# Nanobody design against an IS110 family transposase

The target was an IS110 family transposase from Rhodobacterales.

Target sequence: MQDTTGIDISKPVLDAFQLATGEHRQFPNDKPGCKALMRWIGKAPARVVFEPTGPCHRLLEQSLTRAGIAIVKVKPRYTNGH

Starting nanobody, numbered sequentially like the target: QVQLQESGGGLVQAGGSLRLSCAASGSLSSINLMGWYRQAPGKQREFVAISSRTEAGYAGSVKGRFTISRDNAKNTVYLQMNSLEPEDTAVYYCNVKQGNGQYWGQGTQVTVSA

All structures and binding effects described here are computational predictions, not measurements.

1. With I50F+E55M, predicted affinity rose above that of the starting design. Both positions lay in CDR2. I50 had touched only target G22, whereas F50 also reached target F17 and L19. M55 kept the glutamate's contacts with target F17, L19 and V49 and added G6, plausibly suiting this nonpolar patch better than a charge. The pose shifted, and binder N32 and S52 gained hydrogen bonds to target D15 and D8, respectively. The pair became the current lead.

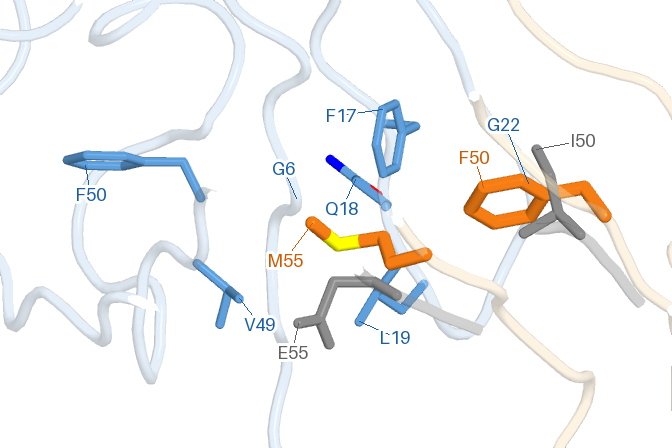
I50F+E55M near target G6, F17, L19, G22 and V49, with old side chains gray, new ones orange and target residues blue. In every panel, a dashed line is a polar contact in that particular model; only those that persist from model to model count as bonds in the text.

2. For F50I+M55L, the prediction was essentially no change in affinity. Both new side chains lost target L19, and L55 also lost G6, while binder R53 regained a salt bridge with target E51. Since position 50 was isoleucine again, the tie suggested that replacing the glutamate had mattered more in step 1. The current lead stayed.

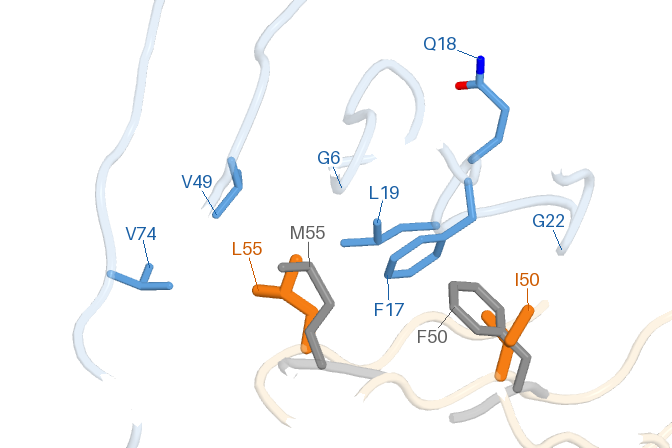
F50I+M55L beside target G6, F17, L19, G22 and V49.

3. Looking at S52N+R53M, the predicted binding verdict was strongly unfavorable. In CDR2, S52 had hydrogen-bonded to target D8 and rested against F17, while R53 had engaged D8 through a backbone hydrogen bond. The variant could not be placed reliably. Crowding by asparagine or loss of positive charge near the aspartate might have been responsible.

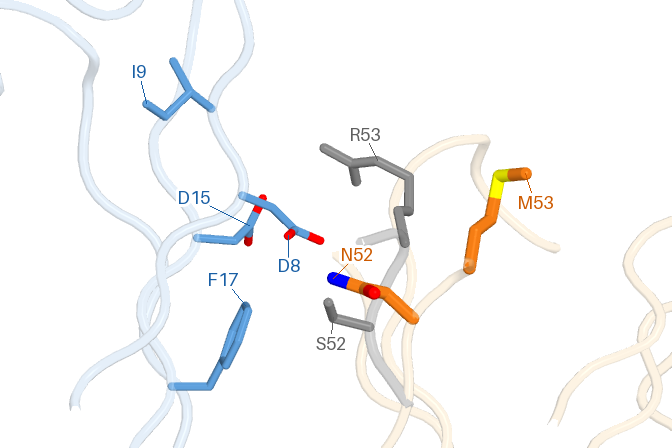
S52N+R53M overlaid on the current lead's pose, with target D8, I9, D15 and F17.

4. After L33D+G99A, the complex was expected to form far less readily. L33 in CDR1 had lain against target F17 and H24, while G99 in CDR3 had only grazed H24 and Q26. No dependable arrangement emerged. Burying a carboxylate against aromatic rings would be costly, although the alanine could also have contributed.

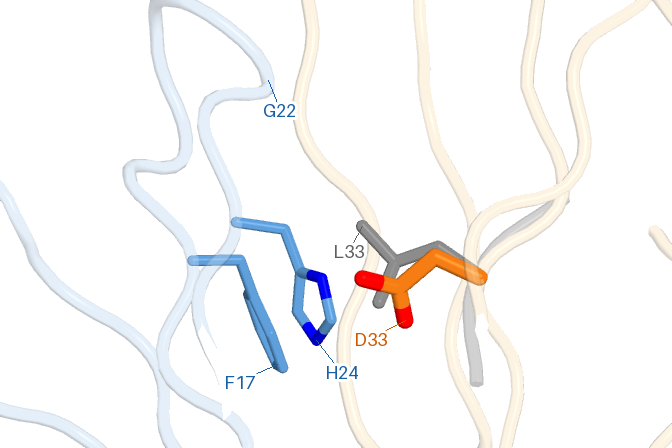
L33D overlaid on the current lead's pose, near target F17, G22 and H24.

5. Against the target, the modelled M55I+N100S form performed on a par with the current lead and did not replace it. I55 traded target F17 and V49 for I7, keeping G6 and L19. In CDR3, S100 lost the asparagine's hydrogen bond to the target Q26 backbone. A new backbone hydrogen bond between binder T54 and target D8 may have compensated.

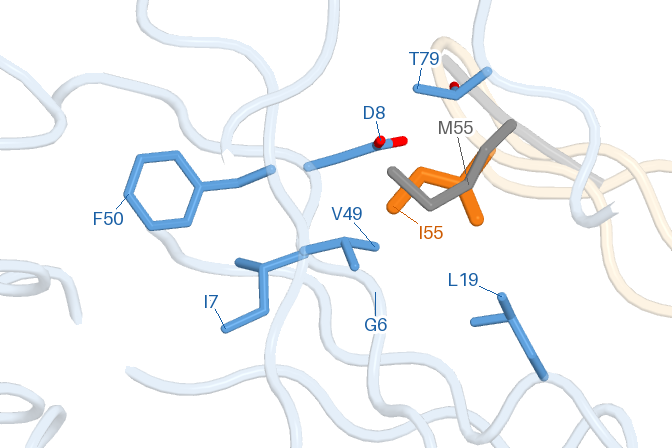
M55I among target G6, I7, L19 and V49.

6. The N32I+F50H variant's predicted affinity stayed about level with the current lead, which was retained. I32 in CDR1 gave up the hydrogen bond to target D15 but still touched it, and also reached F17 and H24. H50 kept target F17 and G22 but lost L19. The gains and losses may have balanced.

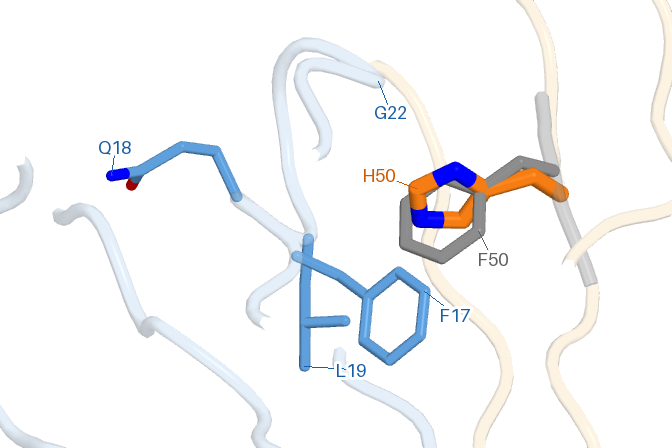
F50H alongside target F17, L19 and G22.

7. For R53K+T54V, the predicted outcome was a loss of affinity. K53 only brushed target D8, where arginine had made close contact and a backbone hydrogen bond. V54 kept target E51 but, lacking threonine's hydroxyl, lost the hydrogen bond to D8. Weaker engagement of this aspartate was a likely cause, and preserving the positive charge had not been enough.

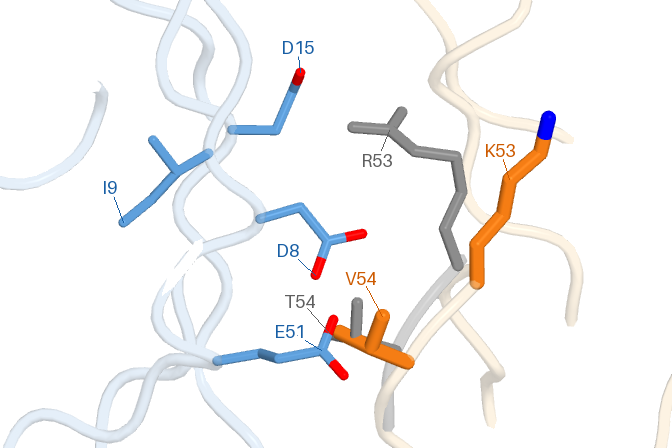
R53K+T54V near target D8, I9 and E51.

8. The computed verdict on M55E+A56M was strongly unfavorable to binding, and no trustworthy complex was found. The step returned a charge to the patch around target G6, F17, L19 and V49, and enlarged a CDR2 alanine that had scarcely met target L19. The starting design had accommodated E55, so the added bulk may have shared the blame.

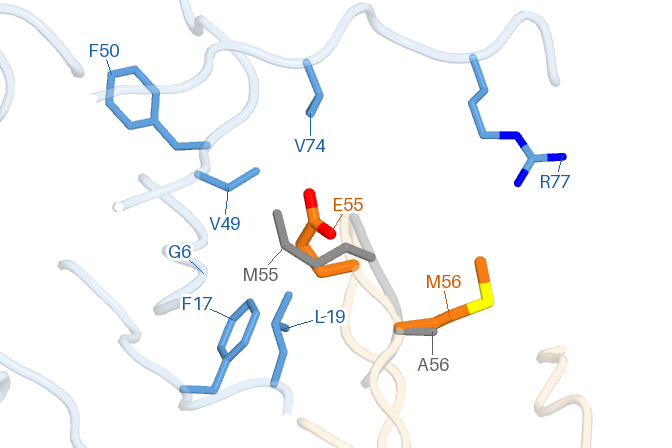
M55E+A56M overlaid on the current lead's pose, with target F17, L19, V49 and R77.

9. With L33M+T54L, the complex was predicted to form about as readily as before. M33 kept target F17 and exchanged H24 for G22. L54 had no hydroxyl for target D8 but made backbone hydrogen bonds with D8 and R77. Binder R53, A56 and Y58 gained backbone hydrogen bonds to target R77, Y78 and N80, respectively, perhaps offsetting the loss. The current lead was unchanged.

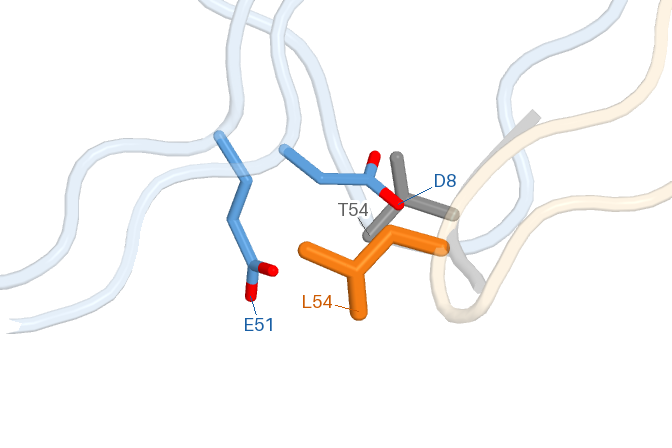
T54L next to target D8 and E51.

10. The S51T+Y58K form was predicted to bind better than the current lead and took its place. Neither serine nor threonine at CDR2 position 51 touched the target consistently, and K58 kept the tyrosine's backbone pairing with target L19. Binder N100 gained contact with the target's Q26, but the contacts did little to explain the improvement.

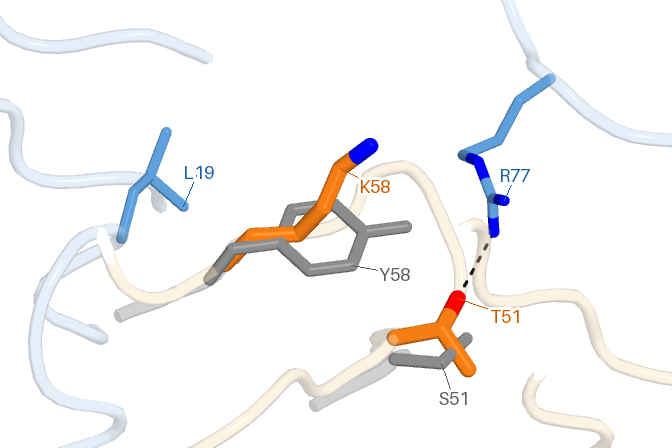
S51T+Y58K with target L19 and R77.

11. The T51A+G99R variant's computed affinity sank far below the current lead. Position 51 still made no lasting contact, and R99 only skimmed target Q26. Elsewhere, binder N32 lost target D15, and N100 lost its hydrogen bond to the target Q26 backbone. Either mutation could have disturbed the loops indirectly.

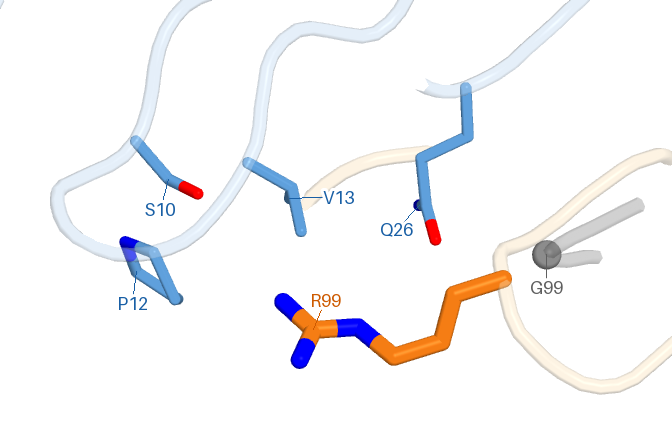
G99R near target S10, P12, V13 and Q26.

12. For L33P, the prediction was a gain of affinity, making it the current lead. Proline kept target F17 but gave up H24, and neighboring binder N32 released target D15. Binder T54 gained a backbone hydrogen bond to target D8 while losing some packing there. With contacts mostly lost, one possible explanation was that proline held CDR1 in a useful shape.

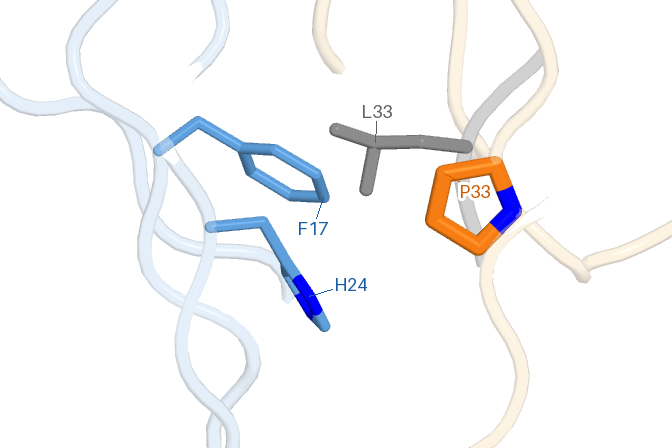
L33P beside target F17 and H24.

13. Looking at G57R, the modelled binding verdict was strongly unfavorable. This CDR2 glycine had lightly touched target L19 and N80. Arginine pressed against L19, but the pose shifted, binder M55 lost target V49, and K58 lost its backbone pairing with target L19. There was probably too little room for so large a side chain.

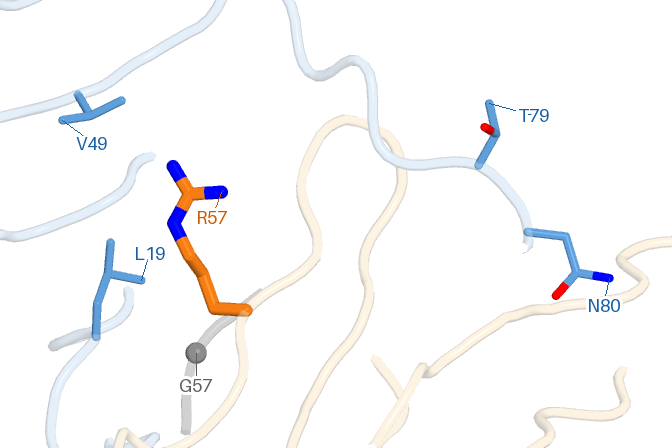
G57R among target L19, V49, T79 and N80.

14. After N100P, the complex was expected to form less readily. Asparagine had rested against target Q26 and hydrogen-bonded to its backbone, whereas proline made no persistent contact. Proline cannot donate a hydrogen bond, and it may also have constrained CDR3.

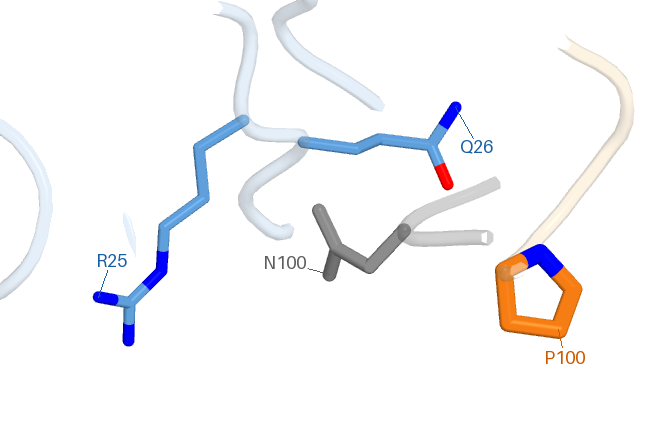
N100P near target R25 and Q26.

15. Against the target, the modelled N100V form performed worse than the current lead. Valine likewise lost target Q26, and binder M55 exchanged target F17 for target F50. This pointed to lost polarity more than to proline's rigidity. Serine had been tolerated in step 5, although it too lost the bond, and came with another mutation in an earlier lead.

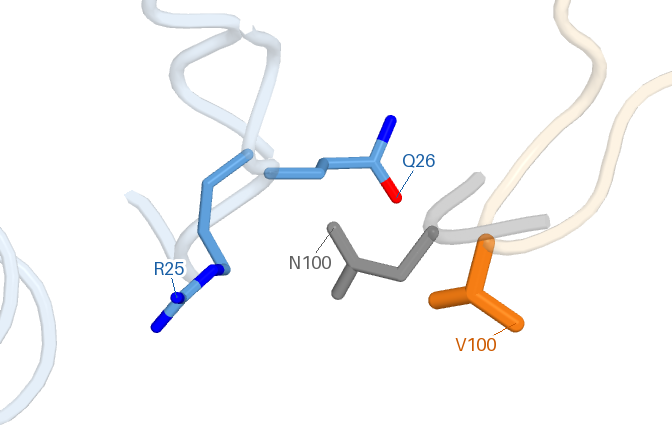
N100V near target R25 and Q26.

16. The T54I+A59H variant's predicted affinity fell far below the current lead. I54 touched target D8, E51 and P76 but lost the hydrogen bonds to D8, and its backbone pairing moved from target Y78 to R77. Binder S52 and R53 also lost their bonds to target D8, and R53 its bond to I9. H59 in CDR2, like the alanine, hardly reached target A20. Disruption around the aspartate seemed the likelier cause, though neither mutation was tested alone.

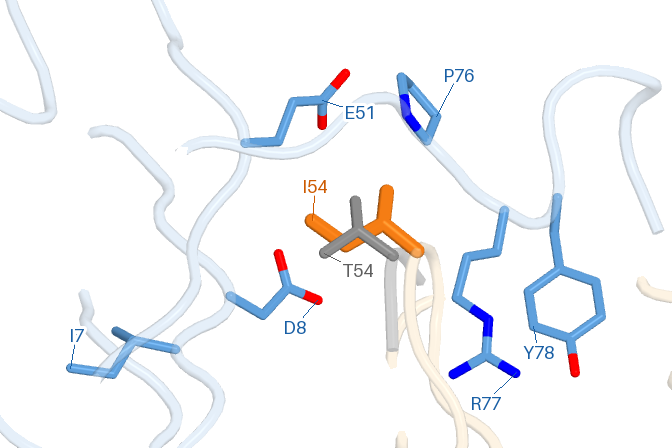
T54I among target D8, E51, P76, R77 and Y78.

17. For R53Y, the predicted outcome was a loss of affinity. Tyrosine kept the backbone hydrogen bond with target D8 but lost those to R77 and the I9 backbone. Arginine's reach, hydrogen-bond donors and charge probably suited this site near target D8 and E51 better.

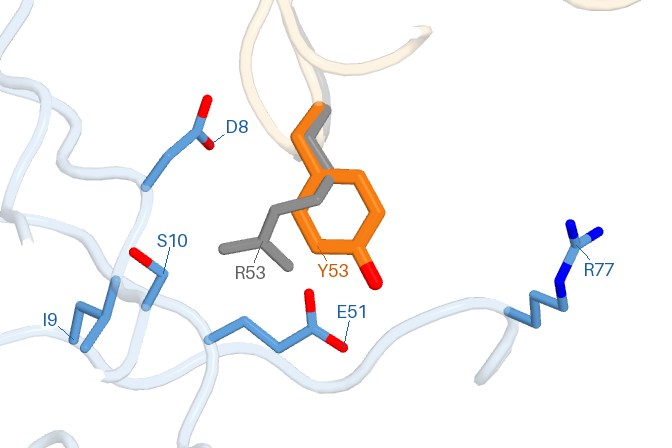
R53Y beside target D8, I9, E51 and R77.

The best design overall came from step 12 and carried L33P+I50F+S51T+E55M+Y58K. It was predicted to bind far better than the starting nanobody, with a confidently modelled interface.

Final sequence: QVQLQESGGGLVQAGGSLRLSCAASGSLSSINPMGWYRQAPGKQREFVAFTSRTMAGKAGSVKGRFTISRDNAKNTVYLQMNSLEPEDTAVYYCNVKQGNGQYWGQGTQVTVSA

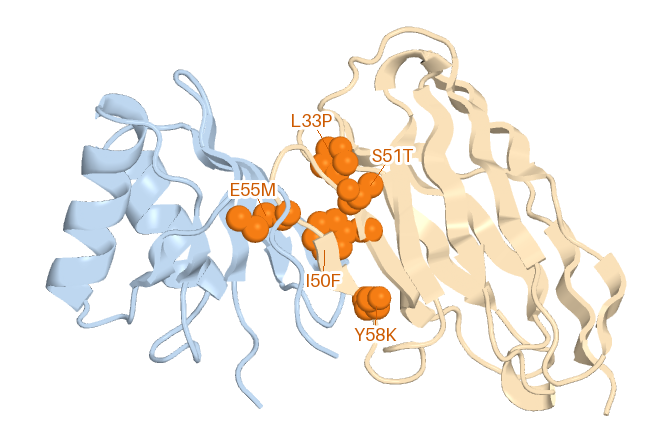
The final complex, with the target pale blue, the binder pale orange and side chains differing from the start shown as orange spheres.

The predictions favored an interface carried mainly by CDR2. Its polar side called for serine at 52, arginine at 53 and threonine at 54, all hydrogen-bonding to target D8. Leucine at 54 was tolerated in one pair, where extra backbone bonds appeared. In the final model, binder T51 also bonded to target R77, and backbone hydrogen bonds tied T54, A56 and K58 to target Y78, N80 and L19.

The target surface around F17, L19, G22 and V49 favored uncharged side chains: proline at binder 33, phenylalanine at 50 and methionine at 55, with leucine or isoleucine at 55 tolerated in paired mutations. Framework F47 covered target A20, T21 and G22, and K63 reached G81 and H82. In CDR3, K97 met target H24, and asparagine at 100 suited the Q26 backbone.

The predictions argued against arginine in place of binder G57, tyrosine at 53, and proline or valine at 100. Less certainly, because these came in pairs, they discouraged acidic residues at 33 or 55, larger side chains at 52, 56 or 99, and changes that stripped hydrogen bonds from target D8.